Redesigning a nanobody against an EthD domain-containing protein

The target is an EthD domain-containing protein from Actinomycetes.

Target sequence: MSYQISVCYGTPDDPAAFDEYYRTTHVPLAAKVPGLAGLSWGKCRSLDGSEPQFYAVAQLRFATEADLQQALASPEMKAAGKDVRNFATGGASMFVQQLESPLS

Starting binder, a nanobody (both chains are numbered sequentially): EVQLVESGGGLVQPGGSLRLSCAASGVTSNTVLVGWFRQAPGKGREFVATHVAIDGIVRTNYADSVKGRFTISRDNAGNSVYLQMNSLRAEDTAVYYCLFAVDVSYDVDDFDFYWGQGTQVTVSS

In silico complex, binder last:
């Protein structure tokens, strides 16, 4: 099993500025979070071509619940969370999930 | 498969120096970010230093507690990372872990993180 923090970003005021800041500034800050197993992010598109519910989604992946809990309590996570205000003008929603492995 | 081998830890007196090394094998994709973390007894793992190369631009970052004393560096091939630790203090005593964040997409948007097993640094008079 593995664990994931997901961050769903609403449409920002300036999408090009969001993308540039995220890849060059926010990703390196997020990478300081202790115990990460992986990090992914990407812009969304709807399957039917309509406006997607979220502009972009990011995932911080952890191998164990202990790693997730240590990360959540870390000053590095606090700093990464504070940085969200510097680019996420469309807002951000965060949640945790335990990932299941349906294929073996 | 990716393997990280740390070395260079040991016992040293306050004010002394050590150089940590971390060699990666099995890396077949671009490694955008490498770093060092540490964990002292009874404490959580904490950030020490990172070396980031995005779009040919290299940035280094250090925890405030080590700035001016520690230097992260990386070999030309990018398969090894080093931490030069000078002016060591008792509070630097910890297990040091290296990190390689491998960009599997080549677009700075999907990373697998690999951690070493740790090397002990003990600063004691």
């Amino acid at each position: 099993m593995s664990y994931q923090i997901s961050v769903c970003y609403g449409t920002p005021d300036d999408p090009a500025a969001f993308d540039e800041y995220y890849r060059t500034t926010h990703v390196p800050l997020a990478a300081k979070v202790p115990g990460l197993a992986g990090l992914s992010w990407g812009k969304c598109r709807s399957l039917d071509g309509s406006e997607p519910q979220f502009y972009a989604v990011a995932q911080l992946r952890f191998a164990t619940e202990a790693d997730l809990q240590q990360a959540l309590a870390s000053p590095e996570m606090k700093a990464a969370g504070k940085d969200v205000r510097n680019f996420a003008t469309g807002g951000a929603s965060m949640f945790v999930q335990q990932l299941e492995s349906p294929l073996s | 498969e990716v393997q990280l081998v740390e070395s260079g830890g040991g016992l040293v007196q306050p004010g002394g120096s050590l150089r940590l090394s971390c060699a990666a094998s099995g890396v077949t994709s671009n490694t955008v970010l490498v770093g060092w973390f540490r964990q002292a007894p009874g404490k959580g793992r904490e950030f020490v230093a990172t070396h980031v190369a995005i779009d040919g631009i290299v940035r280094t970052n250090y925890a405030d507690s080590v700035k001016g004393r520690f230097t992260i560096s990386r070999d030309n091939a990018g398969n090894s990372v080093y931490l030069q630790m000078n002016s060591l203090r008792a509070e630097d005593t910890a297990v040091y872990y290296c990190l390689f964040a491998v960009d599997v997409s080549y677009d700075v948007d999907d990373f697998d993180f690999y951690w070493g097993q740790g090397t002990q640094v003990t600063v004691s008079s």

Every structure here, and every effect on binding, is a model's prediction, plausible perhaps but never measured.

Variant 1. Asp109Ile/Phe111Leu changed two residues in the binder's third CDR loop (CDR3). Predicted binding was improved over the starting design, and the variant became the current lead. Asp109 had lain against the target's Trp41 and paired with it backbone to backbone. Ile109 kept both contacts and also reached Tyr22, Arg23 and Val27. Leu111 gave up Phe111's contact with Val27 but kept the backbone hydrogen bonds to Leu39 and Arg61. A nonpolar side chain probably suits the face of Trp41 better than a charged one, though the two changes were not separated.

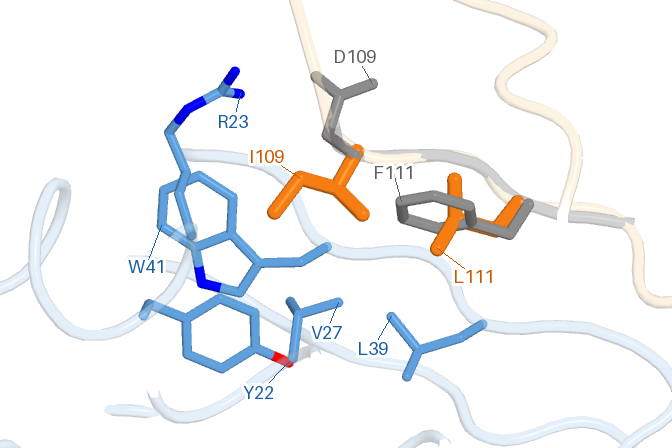
Asp109Ile/Phe111Leu in close-up, with the old side chains in gray, the new ones in orange and target residues Tyr22, Arg23, Val27, Leu39 and Trp41 in blue. Dashes in these pictures mark polar contacts in a single prediction; some don't hold up in repeat predictions, and the text doesn't count them.

Variant 2. Leu33Glu/Asp110Arg placed one change in CDR1 and one in CDR3. It was predicted to destabilize the complex severely, so the current lead stayed. Leu33 had rested on the target's Ala31, in a helix; Glu33 found no lasting partner. Asp110 had formed a salt bridge with the target's Arg61 and a hydrogen bond to Ser40, and Arg110 kept neither. Binder residues Asn61 and Ile109 also lost contacts, with Lys32 and Arg23. Putting a positive charge where Arg61 had met a negative one is a likely part of the problem, but Glu33 may share the blame.

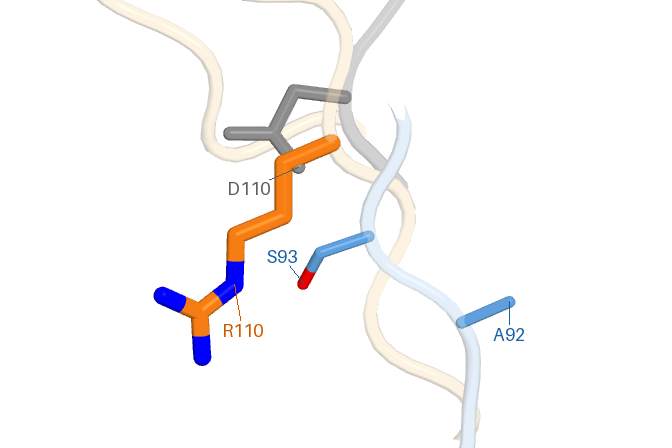
Asp110Arg in close-up, with the old binder laid onto the new pose and target residues Ala92 and Ser93 drawn.

Variant 3. Leu111Tyr/Phe113Trp put two larger aromatic side chains into CDR3. The variant came out far behind in the prediction, and the lead was kept. In the lead, Phe113 sat among the target's Ala31, Leu36, Ala37, Gly38 and Leu39 and paired with Ala37 through the backbone, while Leu111 made backbone hydrogen bonds to Leu39 and Arg61. For the new residues the model gave no placement that could be trusted. Their bulk may not fit here, but the pair cannot show which change mattered more.

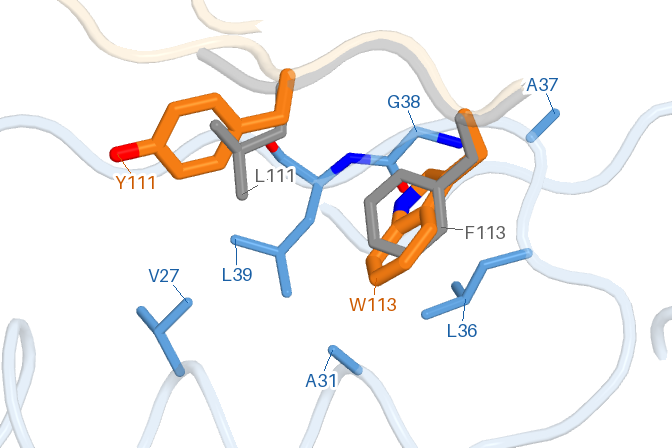
Leu111Tyr/Phe113Trp in close-up, with the variant laid onto the earlier design's pose and target residues Val27, Ala31, Leu36, Ala37, Gly38 and Leu39 drawn.

Variant 4. Leu33Met/Ile54Trp joined a CDR1 change to one in CDR2. Affinity was expected to fall sharply, and the current lead was not replaced. The contacts do not explain why. Met33 still touched Ala31. Trp54 stayed against Arg23, exchanged Ile54's contact with Pro28 for one with Val27, and added a side-chain hydrogen bond to the backbone of Arg23. The neighbouring Asp55 and Ile57 even gained contacts, with Arg23 and Thr24. A longer list of contacts is evidently no guarantee of a better prediction.

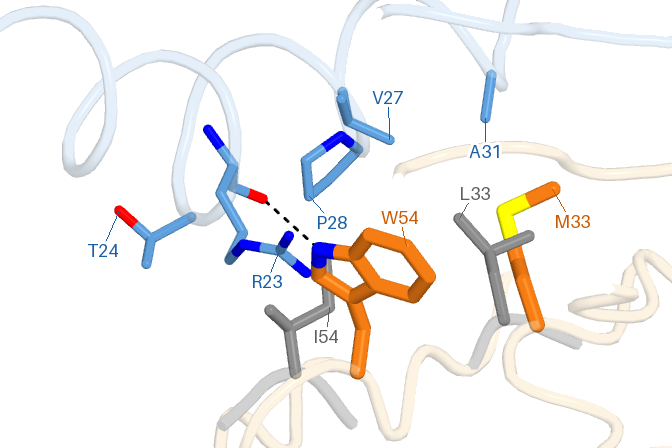
Leu33Met/Ile54Trp in close-up, with target residues Arg23, Thr24, Val27, Pro28 and Ala31 drawn.

Variant 5. Val108Ile/Leu111Met exchanged nonpolar residues for other nonpolar residues in CDR3. Predicted binding was unchanged, and the lead stayed as it was. Val108 had rested on the target's Gly42; Ile108 made only marginal contact with Trp41 and Gly42. Met111 preserved both backbone hydrogen bonds, to Leu39 and Arg61, and added side-chain contact with Leu39. Since the character of both side chains was conserved, a small effect is unsurprising, although two opposing effects could also have cancelled.

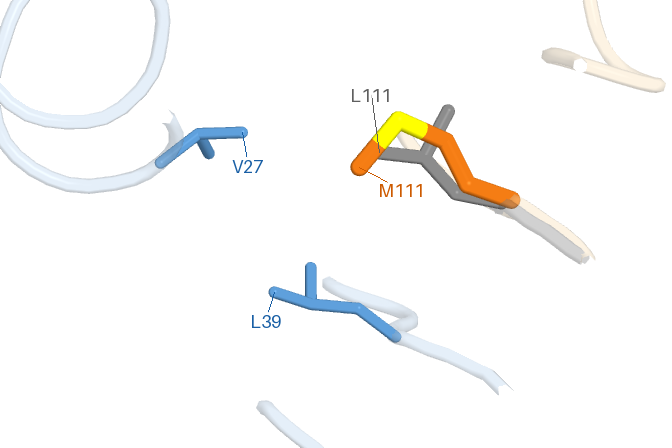
Leu111Met in close-up, with target residues Val27 and Leu39 drawn.

Variant 6. Phe113Val was a single change in CDR3. It was predicted to weaken binding greatly, and the lead remained in place. Phe113 had filled a nonpolar patch formed by Ala31, Leu36, Ala37, Gly38 and Leu39, with a backbone pairing to Ala37. Val113 could not be placed with confidence. Valine is nonpolar too, but much smaller and not aromatic, so it probably leaves much of that patch uncovered. With nothing else altered, this loss belongs to position 113.

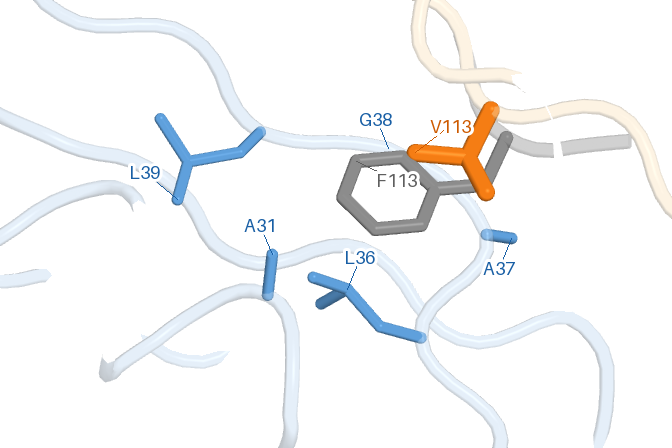
Phe113Val in close-up, with target residues Ala31, Leu36, Ala37, Gly38 and Leu39 drawn.

Variant 7. Val108Thr/Asp112Glu again fell in CDR3. In the prediction it was level with the lead, which was retained. Thr108 gave up Val108's contact with Gly42 and only grazed Arg23 and Trp41. Glu112 carried the same charge as Asp112 on a longer side chain, yet lost the salt bridge with Arg61 and made slight contact with Ala37 instead. Elsewhere, Ile54 gained Val27 and Ile57 gained Thr24. The missing salt bridge may have cost little because Asp110 still held Arg61.

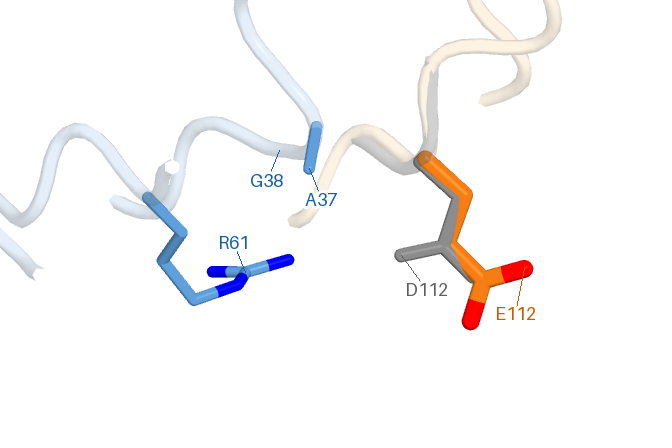
Asp112Glu in close-up, with target residues Ala37, Gly38 and Arg61 drawn.

Variant 8. Leu33Tyr/Arg59Leu changed CDR1 and CDR2 together. The complex was predicted to be far less stable, and the lead carried on unaltered. Leu33 had sat against Ala31, and the side chain of Arg59 had made a hydrogen bond to the backbone of Thr24. Neither replacement settled into a dependable position in the model. Leucine's side chain cannot form a hydrogen bond like the one Arg59 made, which may explain part of the drop; how much came from the larger, polar Tyr33 is unknown.

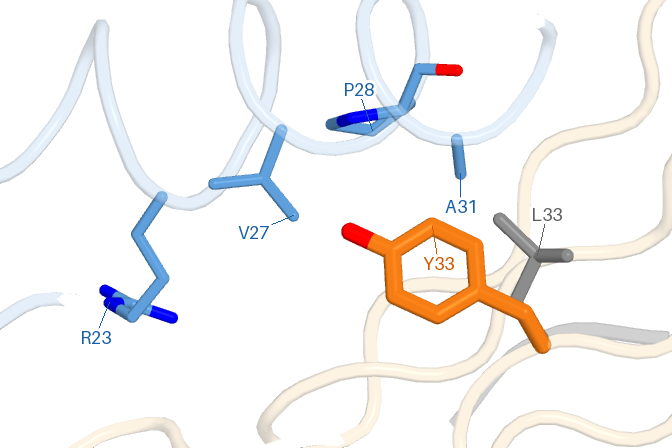
Leu33Tyr in close-up, with target residues Arg23, Val27, Pro28 and Ala31 drawn.

Variant 9. Leu99Val/Phe113Ile trimmed two CDR3 side chains. Predicted binding was heavily reduced, so neither change was carried forward. Leu99 had touched Ala31 only lightly, and Val99 had no lasting contact at all. Ile113 kept the backbone pairing with Ala37 and the contacts with Leu36, Ala37 and Gly38, but lost Ala31 and Leu39. Trp115 gained Pro34, without rescuing the prediction. Ile113 probably covers less of the nonpolar patch than the aromatic ring did, though Val99 may also have contributed.

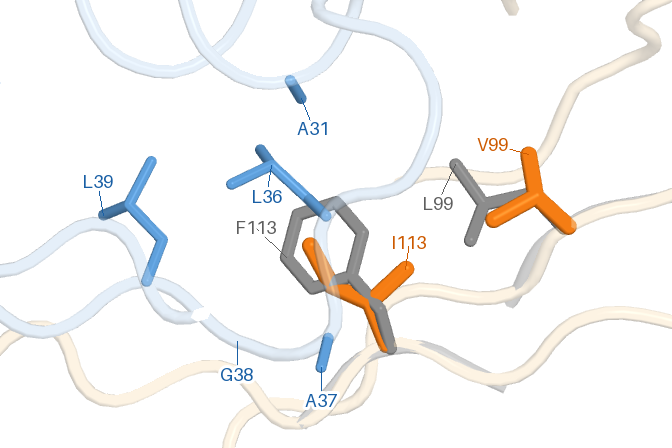
Leu99Val/Phe113Ile in close-up, with target residues Ala31, Leu36, Ala37, Gly38 and Leu39 drawn.

Variant 10. Leu33Val was a single change in CDR1. It came out ahead in the prediction and became the current lead. Val33 still rested on Ala31, as Leu33 had, and the only other difference was a new contact between the binder's Ile54 and the target's Val27. So little changed that the contacts hardly account for the gain. A shorter nonpolar side chain may simply suit the small Ala31 better. Because the change was made alone, the predicted benefit can be assigned to it.

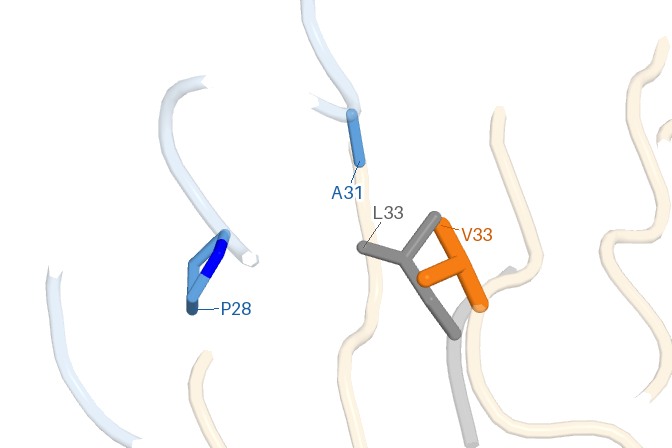
Leu33Val in close-up, with target residues Pro28 and Ala31 drawn.

Variant 11. Ile54Phe was made alone, in CDR2. It was expected to reduce affinity, and the lead with Val33 was kept. Ile54 had touched Arg23, Val27 and Pro28, all on one helix of the target. Phe54 held on to Arg23 only. The flat aromatic ring, though larger, seems to match the nonpolar part of this helix less well than the branched isoleucine did.

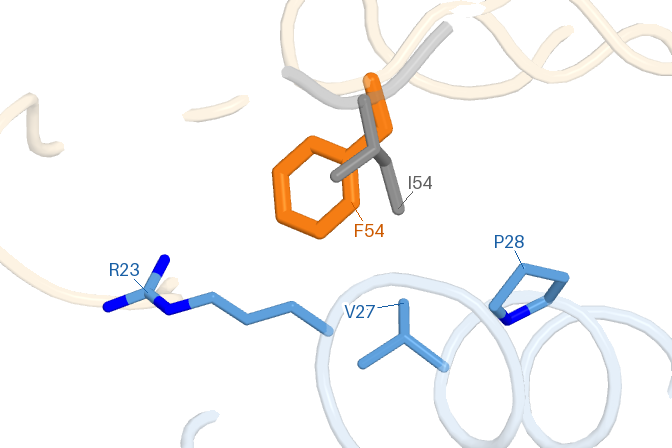
Ile54Phe in close-up, with target residues Arg23, Val27 and Pro28 drawn.

Variant 12. Ile54Phe/Ile57Val repeated that CDR2 change with a second one close by. Predicted binding was again reduced, and the lead did not change. Phe54 once more kept Arg23 while losing Val27 and Pro28. Position 57 had no lasting contact with the target before or after. The likeliest reading is that Phe54 accounts for the drop, as it did alone, and that trimming Ile57 does not make up for it.

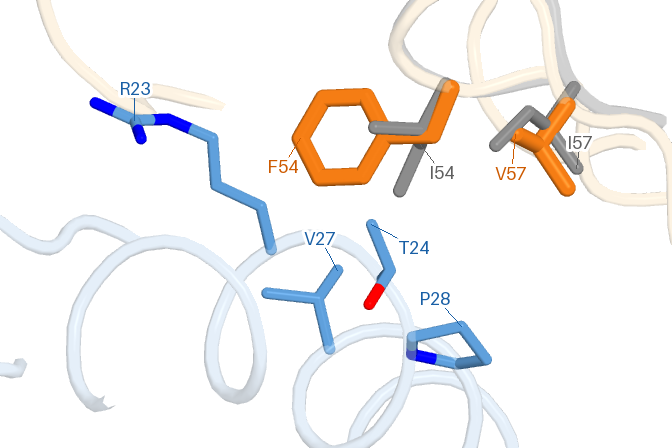
Ile54Phe/Ile57Val in close-up, with target residues Arg23, Thr24, Val27 and Pro28 drawn.

Variant 13. Tyr106Ser/Ile109Met changed two positions in CDR3. The variant was predicted to stabilize the complex, and it took over as the current lead. Neither Tyr106 nor Ser106 had a lasting target contact. Met109 kept the backbone pairing and the side-chain contact with Trp41 but left Arg23. Around them, Asp107 gained a salt bridge with Arg23, Val108 moved against the same arginine, Ile54 exchanged Val27 for Thr24, and Phe113 lost Leu39. The new pairing of opposite charges may underlie the gain, but which change brought it about is not known.

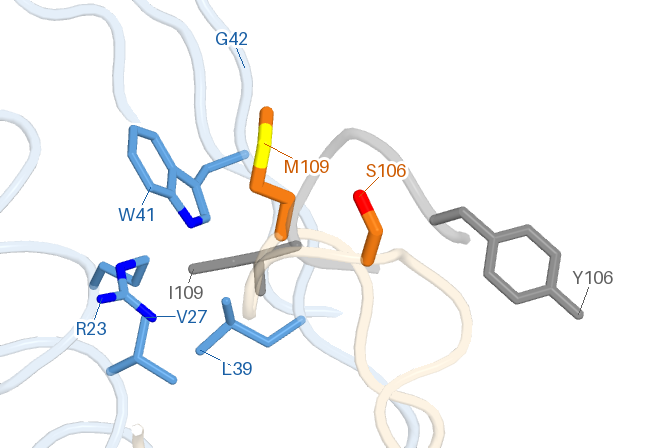
Tyr106Ser/Ile109Met in close-up, with target residues Arg23, Val27, Leu39, Trp41 and Gly42 drawn.

Variant 14. Val33Ile/Ile54Trp altered CDR1 and CDR2. Binding was predicted to be about the same, and the lead was left in place. Ile33 touched Ala31 more weakly than Val33 had. Trp54 kept Arg23 and Pro28 and exchanged Thr24 for Val27. Ile57 gained Thr24, and both Leu111 and Phe113 gained Leu39, while Val52 lost Pro28 and Val108 lost Val27. These gains and losses may roughly balance. Trp54 is evidently not ruinous in every setting, despite the poor result of its earlier pairing with Met33.

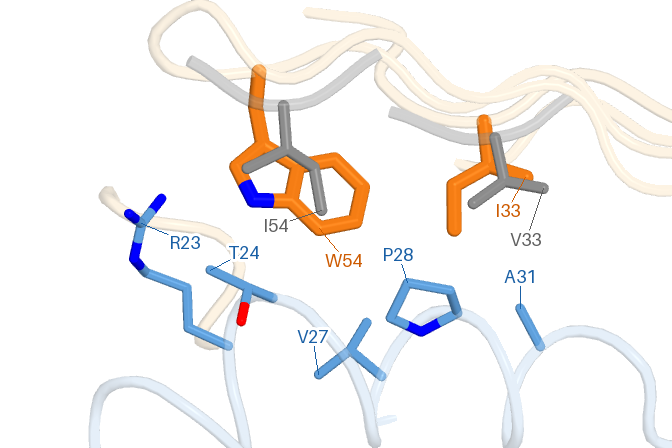
Val33Ile/Ile54Trp in close-up, with target residues Arg23, Thr24, Val27, Pro28 and Ala31 drawn.

Variant 15. Ile54Phe/Asp55Ala changed neighbouring residues in CDR2. It fell behind in the prediction, so the lead stood. This time Phe54 kept all of Ile54's partners: Arg23, Thr24 and Pro28. Asp55 had formed a salt bridge with Arg23, and Ala55 touched nothing lastingly. Losing a negative charge opposite an arginine is a reasonable explanation, but Phe54 had already scored poorly by itself in the previous lead, so the share of each is uncertain.

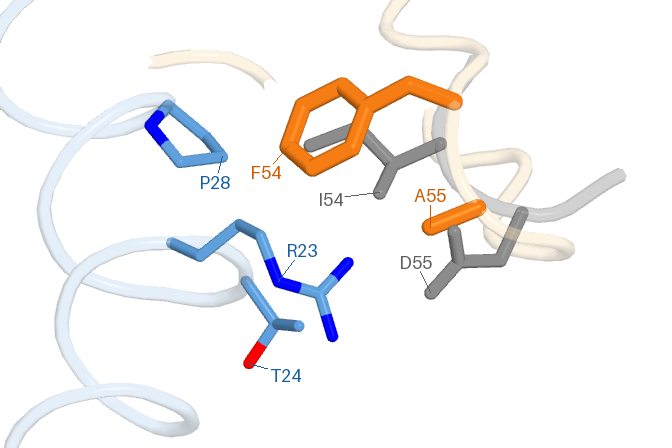
Ile54Phe/Asp55Ala in close-up, with target residues Arg23, Thr24 and Pro28 drawn.

Variant 16. Asp110Glu/Phe113Ile returned to two CDR3 positions. A large loss of affinity was predicted, and the lead was unchanged. Glu110 kept the negative charge but only brushed Leu39, Ser40 and Arg61, without Asp110's salt bridge to Arg61 or hydrogen bond to Ser40. Ile113 kept its backbone pairing with Ala37 but lost Ala31. Leu111 gained Leu39, whereas Asp107 lost its salt bridge with Arg23, and Val108 lost Arg23 and Val27. The longer acid probably fits less well here, but Ile113 clouds the comparison.

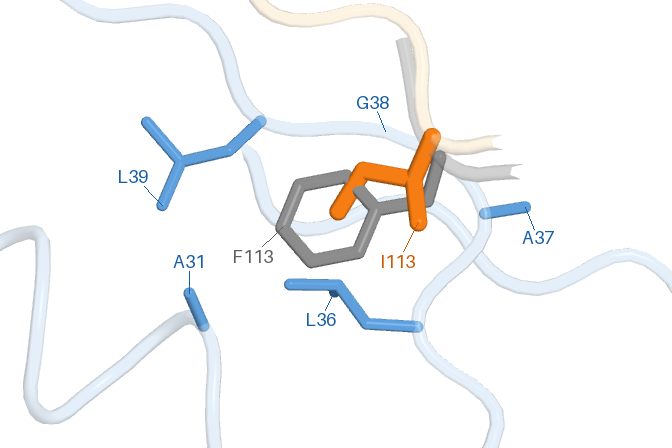
Phe113Ile in close-up, with target residues Ala31, Leu36, Ala37, Gly38 and Leu39 drawn.

Variant 17. Leu99Phe/Val108Glu also fell in CDR3. The complex was predicted to be much weaker, and the changes were dropped. Phe99, like Leu99, touched Ala31 only faintly. Val108 had lain against Arg23 and Val27, with its backbone bonded to Trp41; Glu108 sat on Gly42, its backbone bonded to Arg23 instead. Several contacts were gained elsewhere, but the Asp107 salt bridge with Arg23, Phe47's backbone hydrogen bond to Glu76 and Arg45's contact with Pro34 were lost. Replacing a nonpolar side chain with a charged one may have upset this region, though Phe99 cannot be excluded.

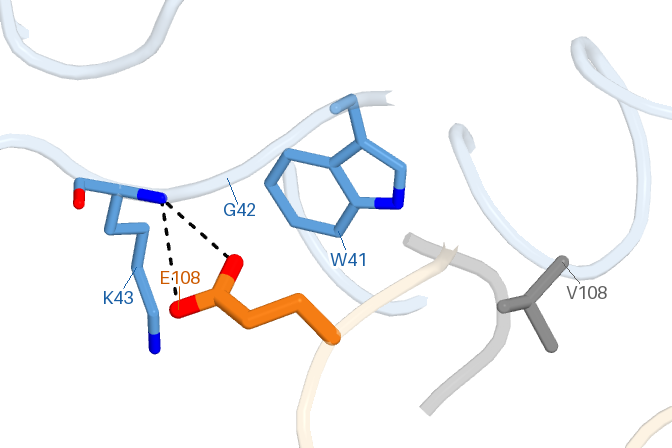
Val108Glu in close-up, with the old binder laid onto the new pose and target residues Trp41, Gly42 and Lys43 drawn.

Variant 18. Arg59Met/Phe113Leu paired a CDR2 change with one in CDR3. Predicted binding was strongly reduced, and the lead was retained. Met59 lost the side-chain hydrogen bond to Thr24's backbone and only skimmed Thr24 and Pro28. Leu113 kept Leu36, Ala37, Gly38 and the backbone pairing, but not Ala31. Arg45's contact with Pro34, Asp107's salt bridge with Arg23 and Leu111's backbone hydrogen bond to Arg61 also disappeared. Methionine cannot replace arginine's hydrogen bond, and leucine lacks the aromatic ring; either could have contributed.

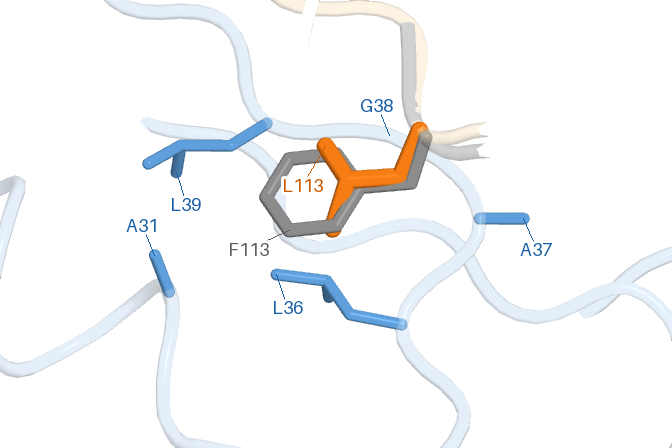
Phe113Leu in close-up, with target residues Ala31, Leu36, Ala37, Gly38 and Leu39 drawn.

The best design overall was variant 13, which carries Leu33Val, Tyr106Ser, Asp109Met and Phe111Leu relative to the start and is predicted to bind far better than it.

Final binder sequence: EVQLVESGGGLVQPGGSLRLSCAASGVTSNTVVVGWFRQAPGKGREFVATHVAIDGIVRTNYADSVKGRFTISRDNAGNSVYLQMNSLRAEDTAVYYCLFAVDVSSDVMDLDFYWGQGTQVTVSS

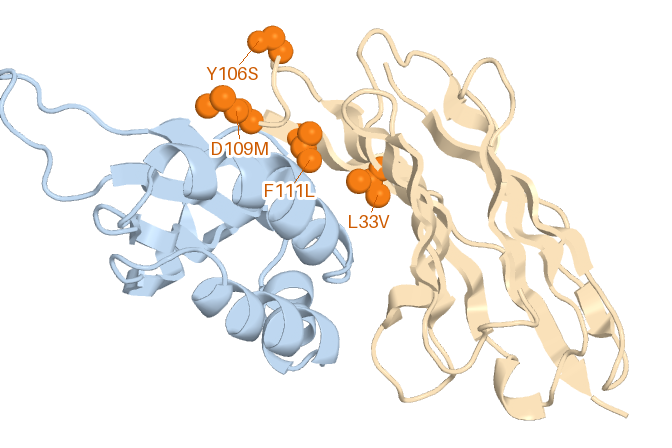
The whole final complex, with the target in pale blue, the binder in pale orange and the side chains that differ from the start as orange spheres.

What this target wants from a binder

The predictions favor a large aromatic side chain at binder position 113, against the target's Ala31, Leu36, Ala37 and Gly38. Phenylalanine did best: valine alone was far worse, and isoleucine, leucine and tryptophan did badly in combinations. At position 33, beside Ala31, they favor a compact nonpolar residue. Valine beat leucine directly, while glutamate, methionine and tyrosine appeared only in poor pairs.

The target's arginines call for acids. Asp110 opposite Arg61 is best left alone, since both arginine and the longer glutamate came with large losses, though never by themselves. Asp55 and Asp107 opposite Arg23 look useful, on less certain evidence. Asp112 seems more tolerant, as glutamate there came with no net change.

Nonpolar residues at 109 suit Trp41, and leucine or methionine is accepted at 111, where the backbone does much of the bonding. Position 108 tolerated isoleucine and threonine, but glutamate came with a large loss. At 54, isoleucine is preferred to phenylalanine; tryptophan gave mixed results. Arg59, which bonds to Thr24's backbone, is worth keeping, because both nonpolar replacements appeared in much weaker variants.

Framework residues Phe37, Arg45, Phe47, Asn61 and Trp115 also touch the target but were never varied, so their importance is inferred from contacts alone. Above all, the predictions advise against shrinking Phe113, reversing the charge facing Arg61, or judging a change only by how many contacts it gains.